User: The target is a bacterial fluoroacetyl-CoA-specific thioesterase-like domain-containing protein.

Target sequence: MTESLTPGLSHQIRQIVQQQHTADAFGNPGVEVFATPALITLLENVCGECIKPFLREDGFSVGTRVEIRHLGATPLGMEVVAKCEVIEVDRRRVVFRVEAHDGVEKIGDGTHERFIMENLEAFLQSTREKLKQG

Starting minibinder: DKEEIIEQNVDGVSMYLKVTKKNGKVEWTMAIEPDVDMPLDEDEVRRKLAEMADAYSVEQQKFFKIIDKKQAEFLQ

This is the structural model for those sequences.
Amino acid sequence: MTESLTPGLSHQIRQIVQQQHTADAFGNPGVEVFATPALITLLENVCGECIKPFLREDGFSVGTRVEIRHLGATPLGMEVVAKCEVIEVDRRRVVFRVEAHDGVEKIGDGTHERFIMENLEAFLQSTREKLKQG
Amino acid sequence: DKEEIIEQNVDGVSMYLKVTKKNGKVEWTMAIEPDVDMPLDEDEVRRKLAEMADAYSVEQQKFFKIIDKKQAEFLQ
Repeated sequence: MTESLTPGLSHQIRQIVQQQHTADAFGNPGVEVFATPALITLLENVCGECIKPFLREDGFSVGTRVEIRHLGATPLGMEVVAKCEVIEVDRRRVVFRVEAHDGVEKIGDGTHERFIMENLEAFLQSTREKLKQG
Repeated sequence: DKEEIIEQNVDGVSMYLKVTKKNGKVEWTMAIEPDVDMPLDEDEVRRKLAEMADAYSVEQQKFFKIIDKKQAEFLQ
């Protein structure tokens, strides 16, 4: 019946490079190409989406490791396809292989790790303790 | 041709950036990882992440600003 969270599970998403994704938006005026932090975010997002169907109702995941290459410049307006594949699952730890392509060339690849957690509200509340340190 | 390596370690999070420009092509290698593997027990992970929350999220944002600056410099 159901797919399971095991090595080989994969997912992809597509994103058109918009102004907010460019280096210009990250403080480099006029540099209208896909920013490296935006690529990393996109690759983390495809991994999060990949495992989301397997989480409990109150479940979430957090990124715990990123190792990414950014290999090509992609101009504003192009579509990027980001893909991931689960390559290891150890209890709540999930390791992904990732890659991205802009339709002309591979523009990034690497690995990402996420950790599955439950009870999102309790986690959020625990992080709010920092508001008391001001 | 140019190459620059930036490494940082803050509060148990290691961050690495290598940027190369060769024949007009720019390549980046970036790694952000905790110094020790995350524990597998959820209560222990919750405590660890609460201790490290600033390091991973805030220091990552600062590192992203460094990456963006270098990206702009190498694309010139």

Advisor: All structures and outcomes here come from computation, and none from laboratory measurement.

User: What does the binder swap Thr29Ser do?

Advisor: Thr29, on the binder's third strand, only grazes target Ile68 and Arg69. The variant ranks about level, so the start remains the incumbent, the best design so far. Serine makes the same glancing contacts, suggesting that threonine's methyl contributes little.

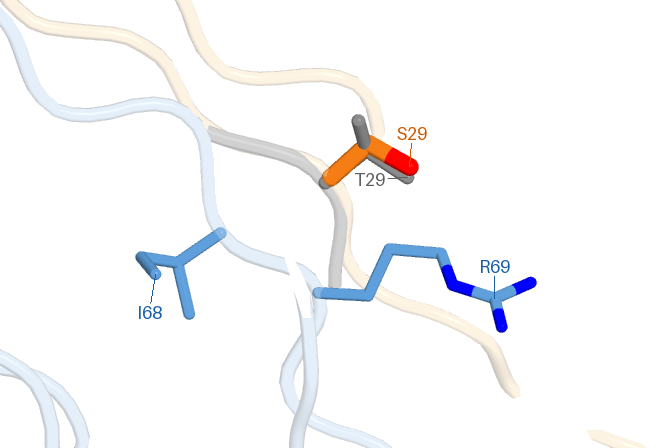
Thr29Ser beside target Ile68 and Arg69, with the old side chain gray, the new one orange and target residues blue. Here and below, any dashes link polar atoms that lie close in one sampled model; the text goes by what most predictions agree on, which may be fewer bonds.

User: And Glu33Asp, on the same strand?

Advisor: Glu33 lies against target Arg65 and forms a salt bridge with it. The swap ranks worse and is dropped. No reliable pose emerges, so I can only infer that aspartate, one carbon shorter, reaches the arginine poorly.

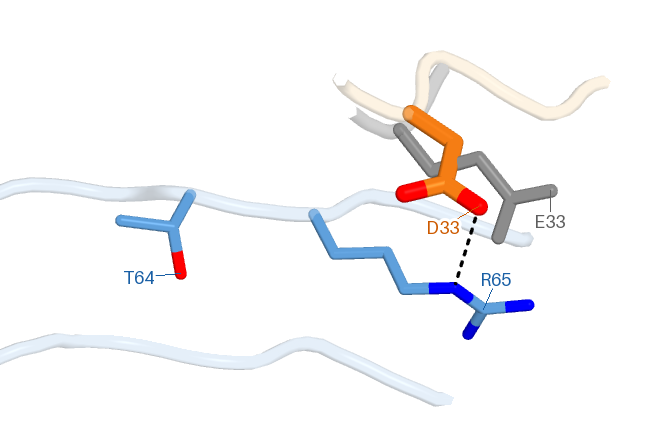
Glu33Asp near target Thr64 and Arg65.

User: What about Leu40Tyr with Asp54Trp?

Advisor: Leu40, in a binder loop, brushes target Arg91, while Asp54, on the binder's helix, pairs with target Lys130. The ranking hardly moves, and the incumbent stays. Tyr40 hydrogen-bonds to target Asp90 and rests against Arg91 and Arg93. Trp54 still touches Lys130 but forfeits the salt bridge, so gains and losses may cancel.

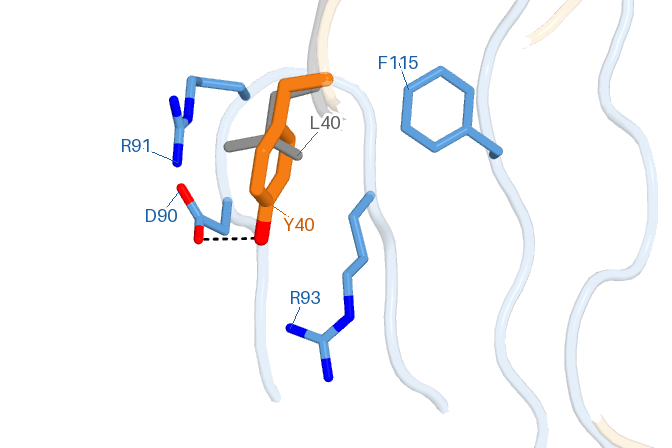
Leu40Tyr among target Asp90, Arg91, Arg93 and Phe115.

User: How does Trp28Ile fare?

Advisor: Trp28, on the third strand, leans on target His70, and their backbones share a hydrogen bond. This step is predicted to boost binding greatly and gives a new incumbent. Ile28 keeps the backbone bond but packs against target Thr36. Binder Met30 and Ile32 gain contact with target Val66, though some helix contacts disappear. The smaller, beta-branched side chain suits a strand and probably lets this one seat more snugly.

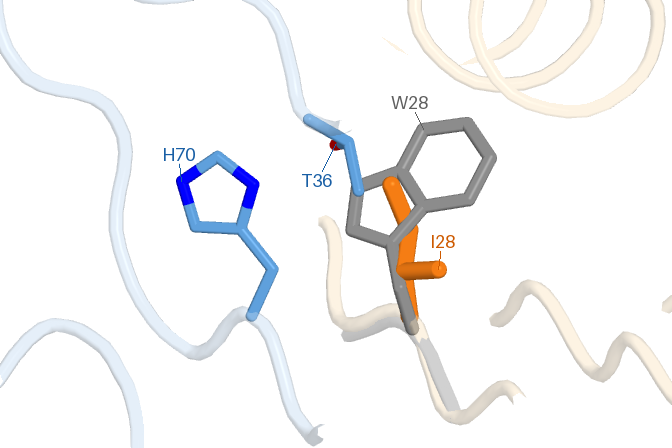
Trp28Ile with target Thr36 and His70.

User: What happens with Ala31Arg?

Advisor: Ala31, also on that strand, touches target Glu67. The result is roughly a tie, so alanine stays. Arg31 forms a salt bridge with Glu67 but approaches the target's positive Arg65, and repulsion may offset the attraction.

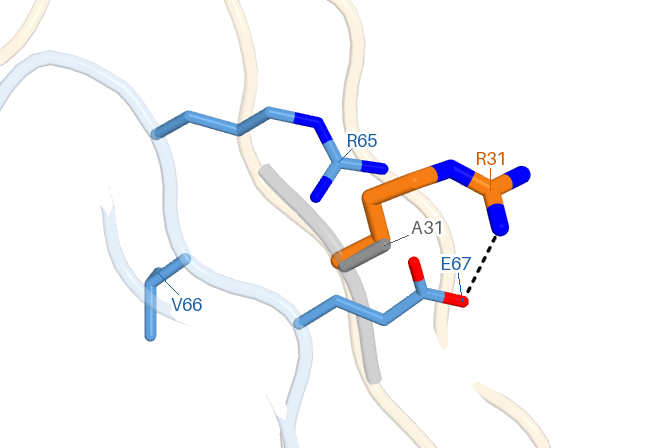
Ala31Arg beside target Arg65, Val66 and Glu67.

User: And Asp68Glu, on the binder's helix?

Advisor: Asp68 contacts target Phe26 and Pro37 and hydrogen-bonds to Asn28. The swap ranks alongside the incumbent and is not kept. Glutamate retains those contacts and also reaches target Ala23, Ala35 and the Thr36 backbone. Extra contacts do not necessarily raise the ranking.

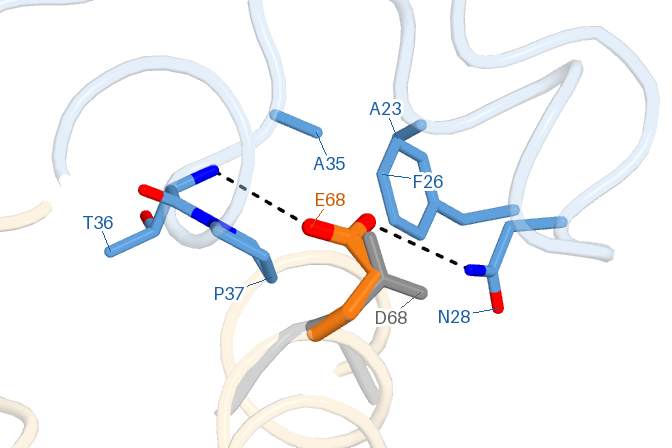
Asp68Glu among target Ala23, Phe26, Asn28, Ala35, Thr36 and Pro37.

User: What does Ile28Asn do?

Advisor: Binder Ile28 rests on target Thr36 and bonds to His70 through its backbone. The variant ranks far lower, so isoleucine stays. Asparagine keeps the backbone bond and hydrogen-bonds to Thr36, but binder Met30 and Ile32 lose target Val66. Given tryptophan's showing too, this site seems to favor a compact hydrophobic side chain.

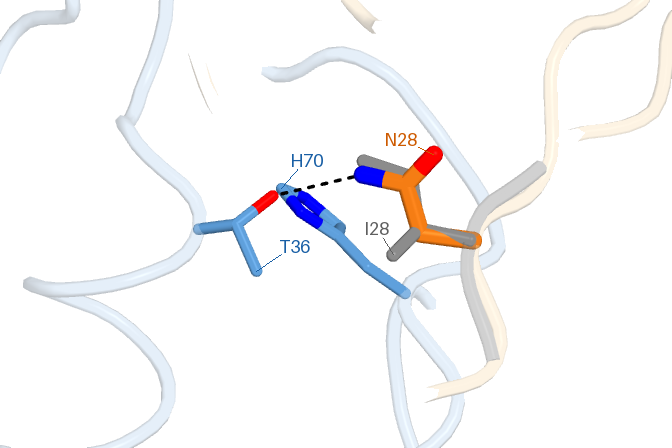
Ile28Asn with target Thr36 and His70.

User: Suppose Asp41Tyr accompanies Asp68Glu?

Advisor: Asp41, in the binder's loop, forms a salt bridge with target Arg91, and Asp68 meets target Phe26, Asn28 and Pro37. The pair makes no clear difference, and neither is retained. Tyr41 lies against Arg91 and hydrogen-bonds to it, perhaps a fair exchange for the charge pair. Glu68 extends its reach as before.

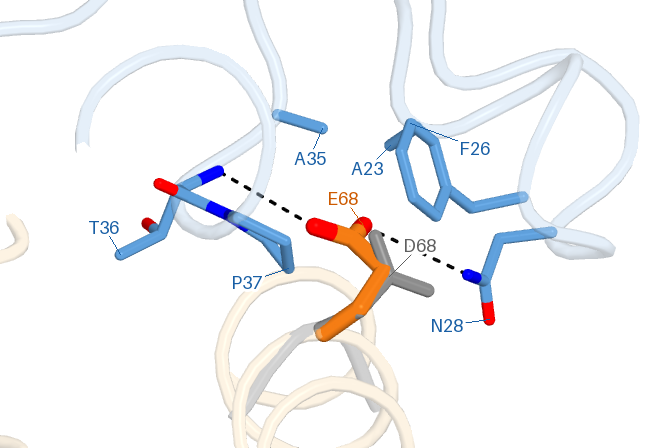
Asp68Glu, one of the paired swaps, near target Phe26, Asn28, Thr36 and Pro37.

User: How about Lys25Ser?

Advisor: Lys25, on the third strand, pairs with target Glu105. Serine comes out behind in the prediction and is rejected. It finds no lasting partner, and binder Ala50 and Tyr56 also lose contacts. The missing salt bridge is a likely cause.

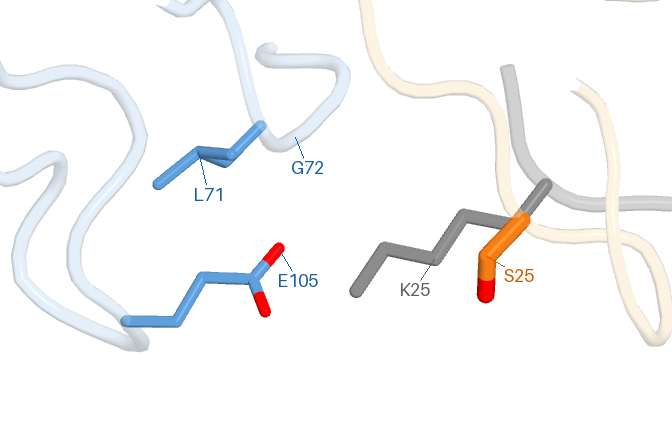
Lys25Ser near target Leu71, Gly72 and Glu105.

User: And Lys25Arg together with Ala53Ser?

Advisor: Lys25 has that bridge to Glu105, and Ala53, on the helix, touches target Val62. This step finishes about even, leaving the incumbent in place. Arg25 preserves the bridge and bonds to the backbone of target Leu71, while Ser53 hydrogen-bonds to target Lys130. That fits a preference for positive charge at binder position 25, although arginine is not tested alone.

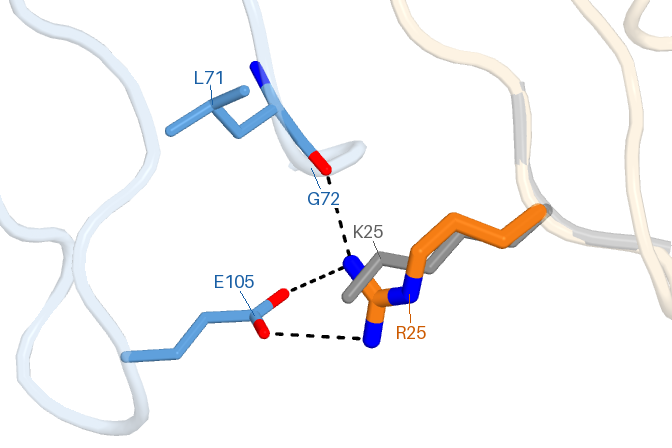
Lys25Arg near target Leu71, Gly72 and Glu105.

User: What comes of Arg46Glu?

Advisor: Arg46, on the helix, bonds to the backbone of target Glu118 and touches Ala122. The variant outperforms the incumbent in silico and replaces it. Glu46 forms a salt bridge with target Arg92, and binder Leu49 settles against target Phe115 and Met117, although binder Tyr56 loses hydrogen bonds. An acid probably suits the target's arginine-rich patch better than another positive charge.

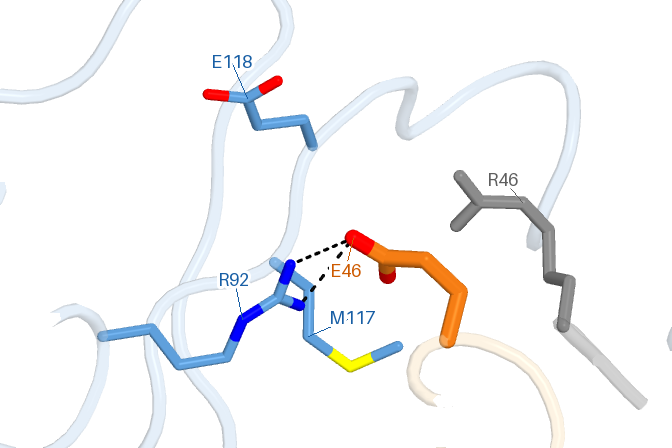
Arg46Glu near target Arg92, Met117 and Glu118, with the old binder overlaid on the new pose.

User: What about Met30Val?

Advisor: Met30, on the third strand, nestles against target Ile40, Val66 and Ile68. The ranking is essentially unchanged, so methionine remains. Valine's side chain reaches only Ile40, but the backbone bond to Ile68 survives. Valine's preference for strands may compensate for the lost packing.

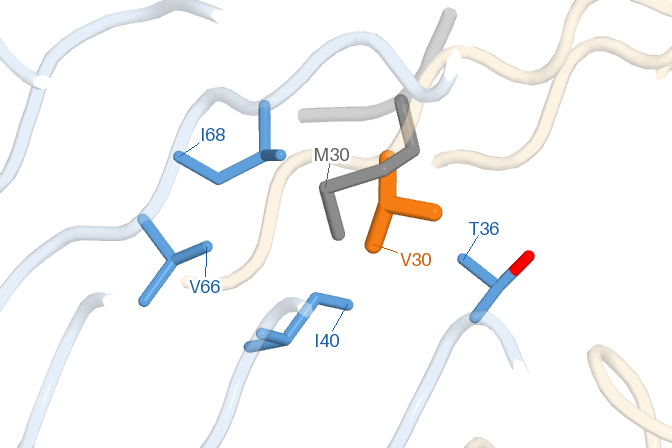
Met30Val among target Thr36, Ile40, Val66 and Ile68.

User: How do Asp68Pro and Gln71Ser do together?

Advisor: Asp68 meets target Phe26, Asn28 and Pro37. Gln71, a helical turn away, touches target Ala35 and hydrogen-bonds to the backbone of Phe34 and Thr36. The pair is predicted to diminish binding sharply and is discarded. Pro68 only skims its neighbors, and Ser71 has no stable contact. Proline may distort the helix, and serine is probably too short for those bonds, but their effects cannot be separated.

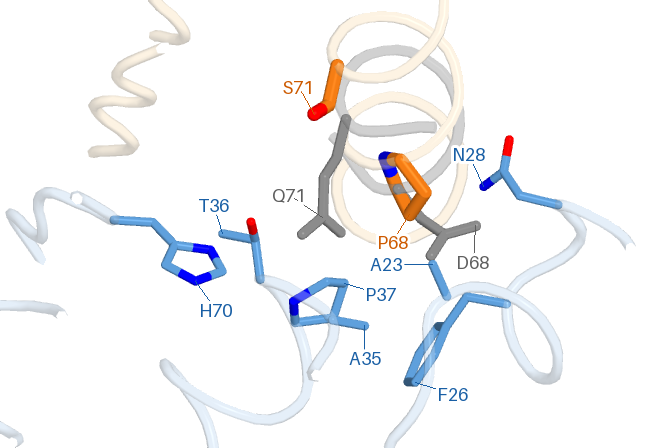
Asp68Pro and Gln71Ser near target Phe26, Asn28, Ala35, Thr36 and Pro37.

User: And Gln60Arg?

Advisor: Gln60, on the helix, hydrogen-bonds to target Glu44. The variant ranks much like the incumbent, which stays. Arg60 makes a salt bridge there instead, so either kind of polar partner appears adequate.

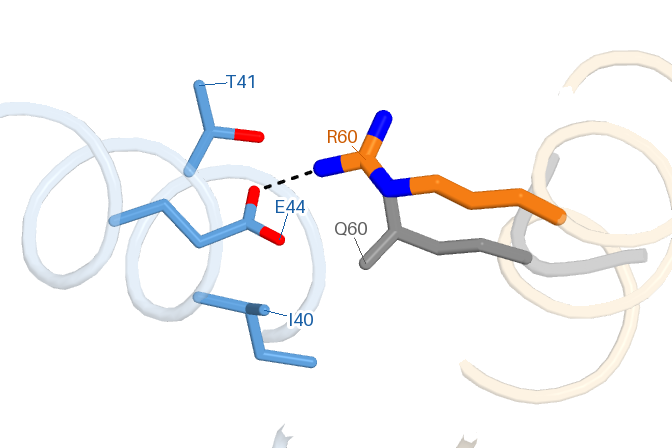
Gln60Arg beside target Ile40, Thr41 and Glu44.

User: What happens with Pro39Ser plus Asp68Ala?

Advisor: Pro39, in the binder's loop, grazes target Phe115, and Asp68 still meets target Phe26, Asn28 and Pro37. This step comes out ahead in the prediction, and both swaps join the incumbent. Ser39 has no regular partner, while Ala68 keeps the packing and bonds to Asn28 through its own backbone. Binder Met38 also gains target Arg93. Removing a charge beside nonpolar residues may help, as may relaxing the loop, but neither swap can take sole credit.

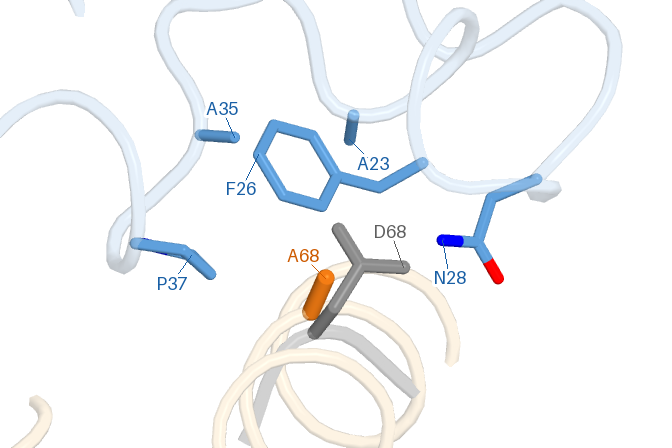
Asp68Ala among target Ala23, Phe26, Asn28, Ala35 and Pro37.

User: How about Ile32Tyr with Asp43Trp?

Advisor: Ile32, on the third strand, meets target Val66 through both side chain and backbone, and Asp43, on the helix, pairs with target Arg92. The prediction is about level, so neither is adopted. Tyr32 holds Val66 and adds a hydrogen bond to target Glu44. Trp43 trades the salt bridge for packing against Arg92, possibly offsetting any gain.

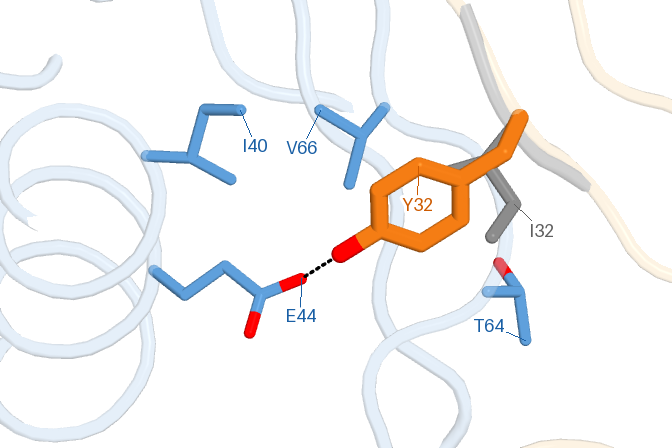
Ile32Tyr among target Ile40, Glu44, Thr64 and Val66.

User: What does Ser39Thr do?

Advisor: Ser39, in the loop, makes no consistent contact with the target. The ranking holds steady, and serine stays. Threonine is equally unengaged, which probably explains the tie.

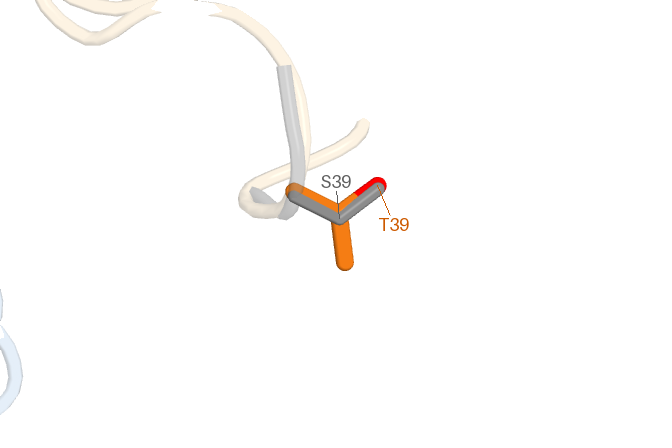
Ser39Thr, with no target residue close enough to be drawn.

User: And Glu27Leu with Asp43Thr?

Advisor: Glu27, on the third strand, pairs with target Arg69 and rests on Leu71, while Asp43 pairs with target Arg92. The variant ranks on a par with the incumbent and is set aside. Leu27 keeps the Leu71 contact, and Thr43 only brushes Arg92. Both salt bridges vanish, suggesting that neither is essential.

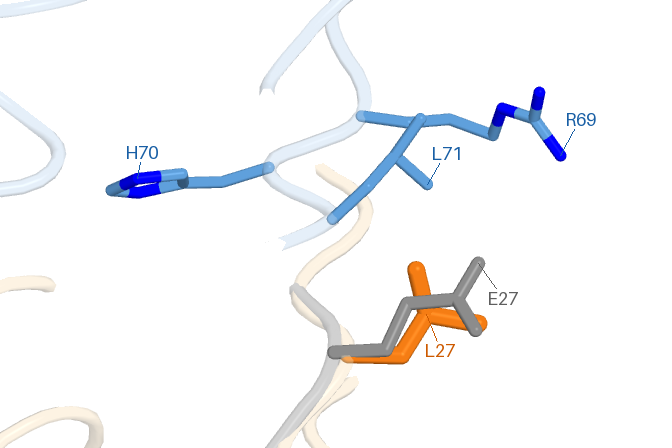
Glu27Leu beside target Arg69, His70 and Leu71.

User: Which design ranks highest overall?

Advisor: The incumbent carrying Trp28Ile, Pro39Ser, Arg46Glu and Asp68Ala ranks far better than the start, and its interface is predicted with confidence.

Its sequence: DKEEIIEQNVDGVSMYLKVTKKNGKVEITMAIEPDVDMSLDEDEVERKLAEMADAYSVEQQKFFKIIAKKQAEFLQ

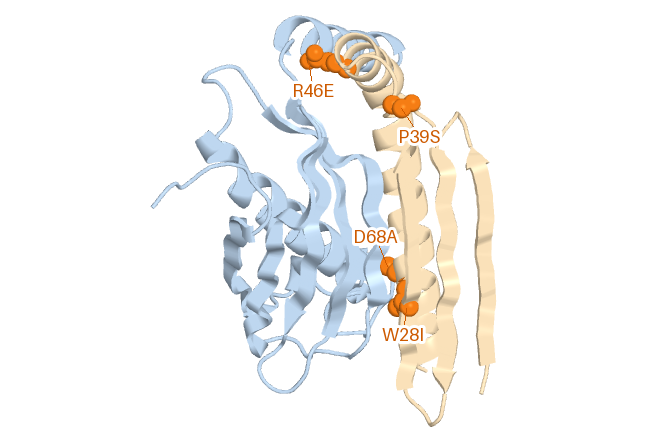
The whole final complex, with the target pale blue, the binder pale orange and side chains that differ from the start as orange spheres.

User: What does this target want from a binder?

Advisor: The predictions favor a strand whose positions 28, 30 and 32 pair backbone to backbone with target His70, Ile68 and Val66. Binder position 28 shows the clearest preference, with compact, hydrophobic isoleucine far ahead of bulky tryptophan or polar asparagine. Positions 30 and 32 seem more tolerant. On either side, the favored residues are a positive one at 25, facing target Glu105, and glutamate at 33, facing target Arg65.

Along the binder's helix, the predictions favor an acid at 46 near target Arg92. In the best model, binder Val45 and Leu49 cover target Phe115, binder Phe64 covers target Pro37 and Ile40, and binder Gln71 bonds to the target's backbone, though none is tested alone. Alanine fits at binder position 68, which appears to need no charge.

The changes to avoid, according to the predictions, are shortening the acid at binder position 33, removing the charge at 25, and combining proline at 68 with serine at 71. Extra polar contacts elsewhere often leave the ranking where it is.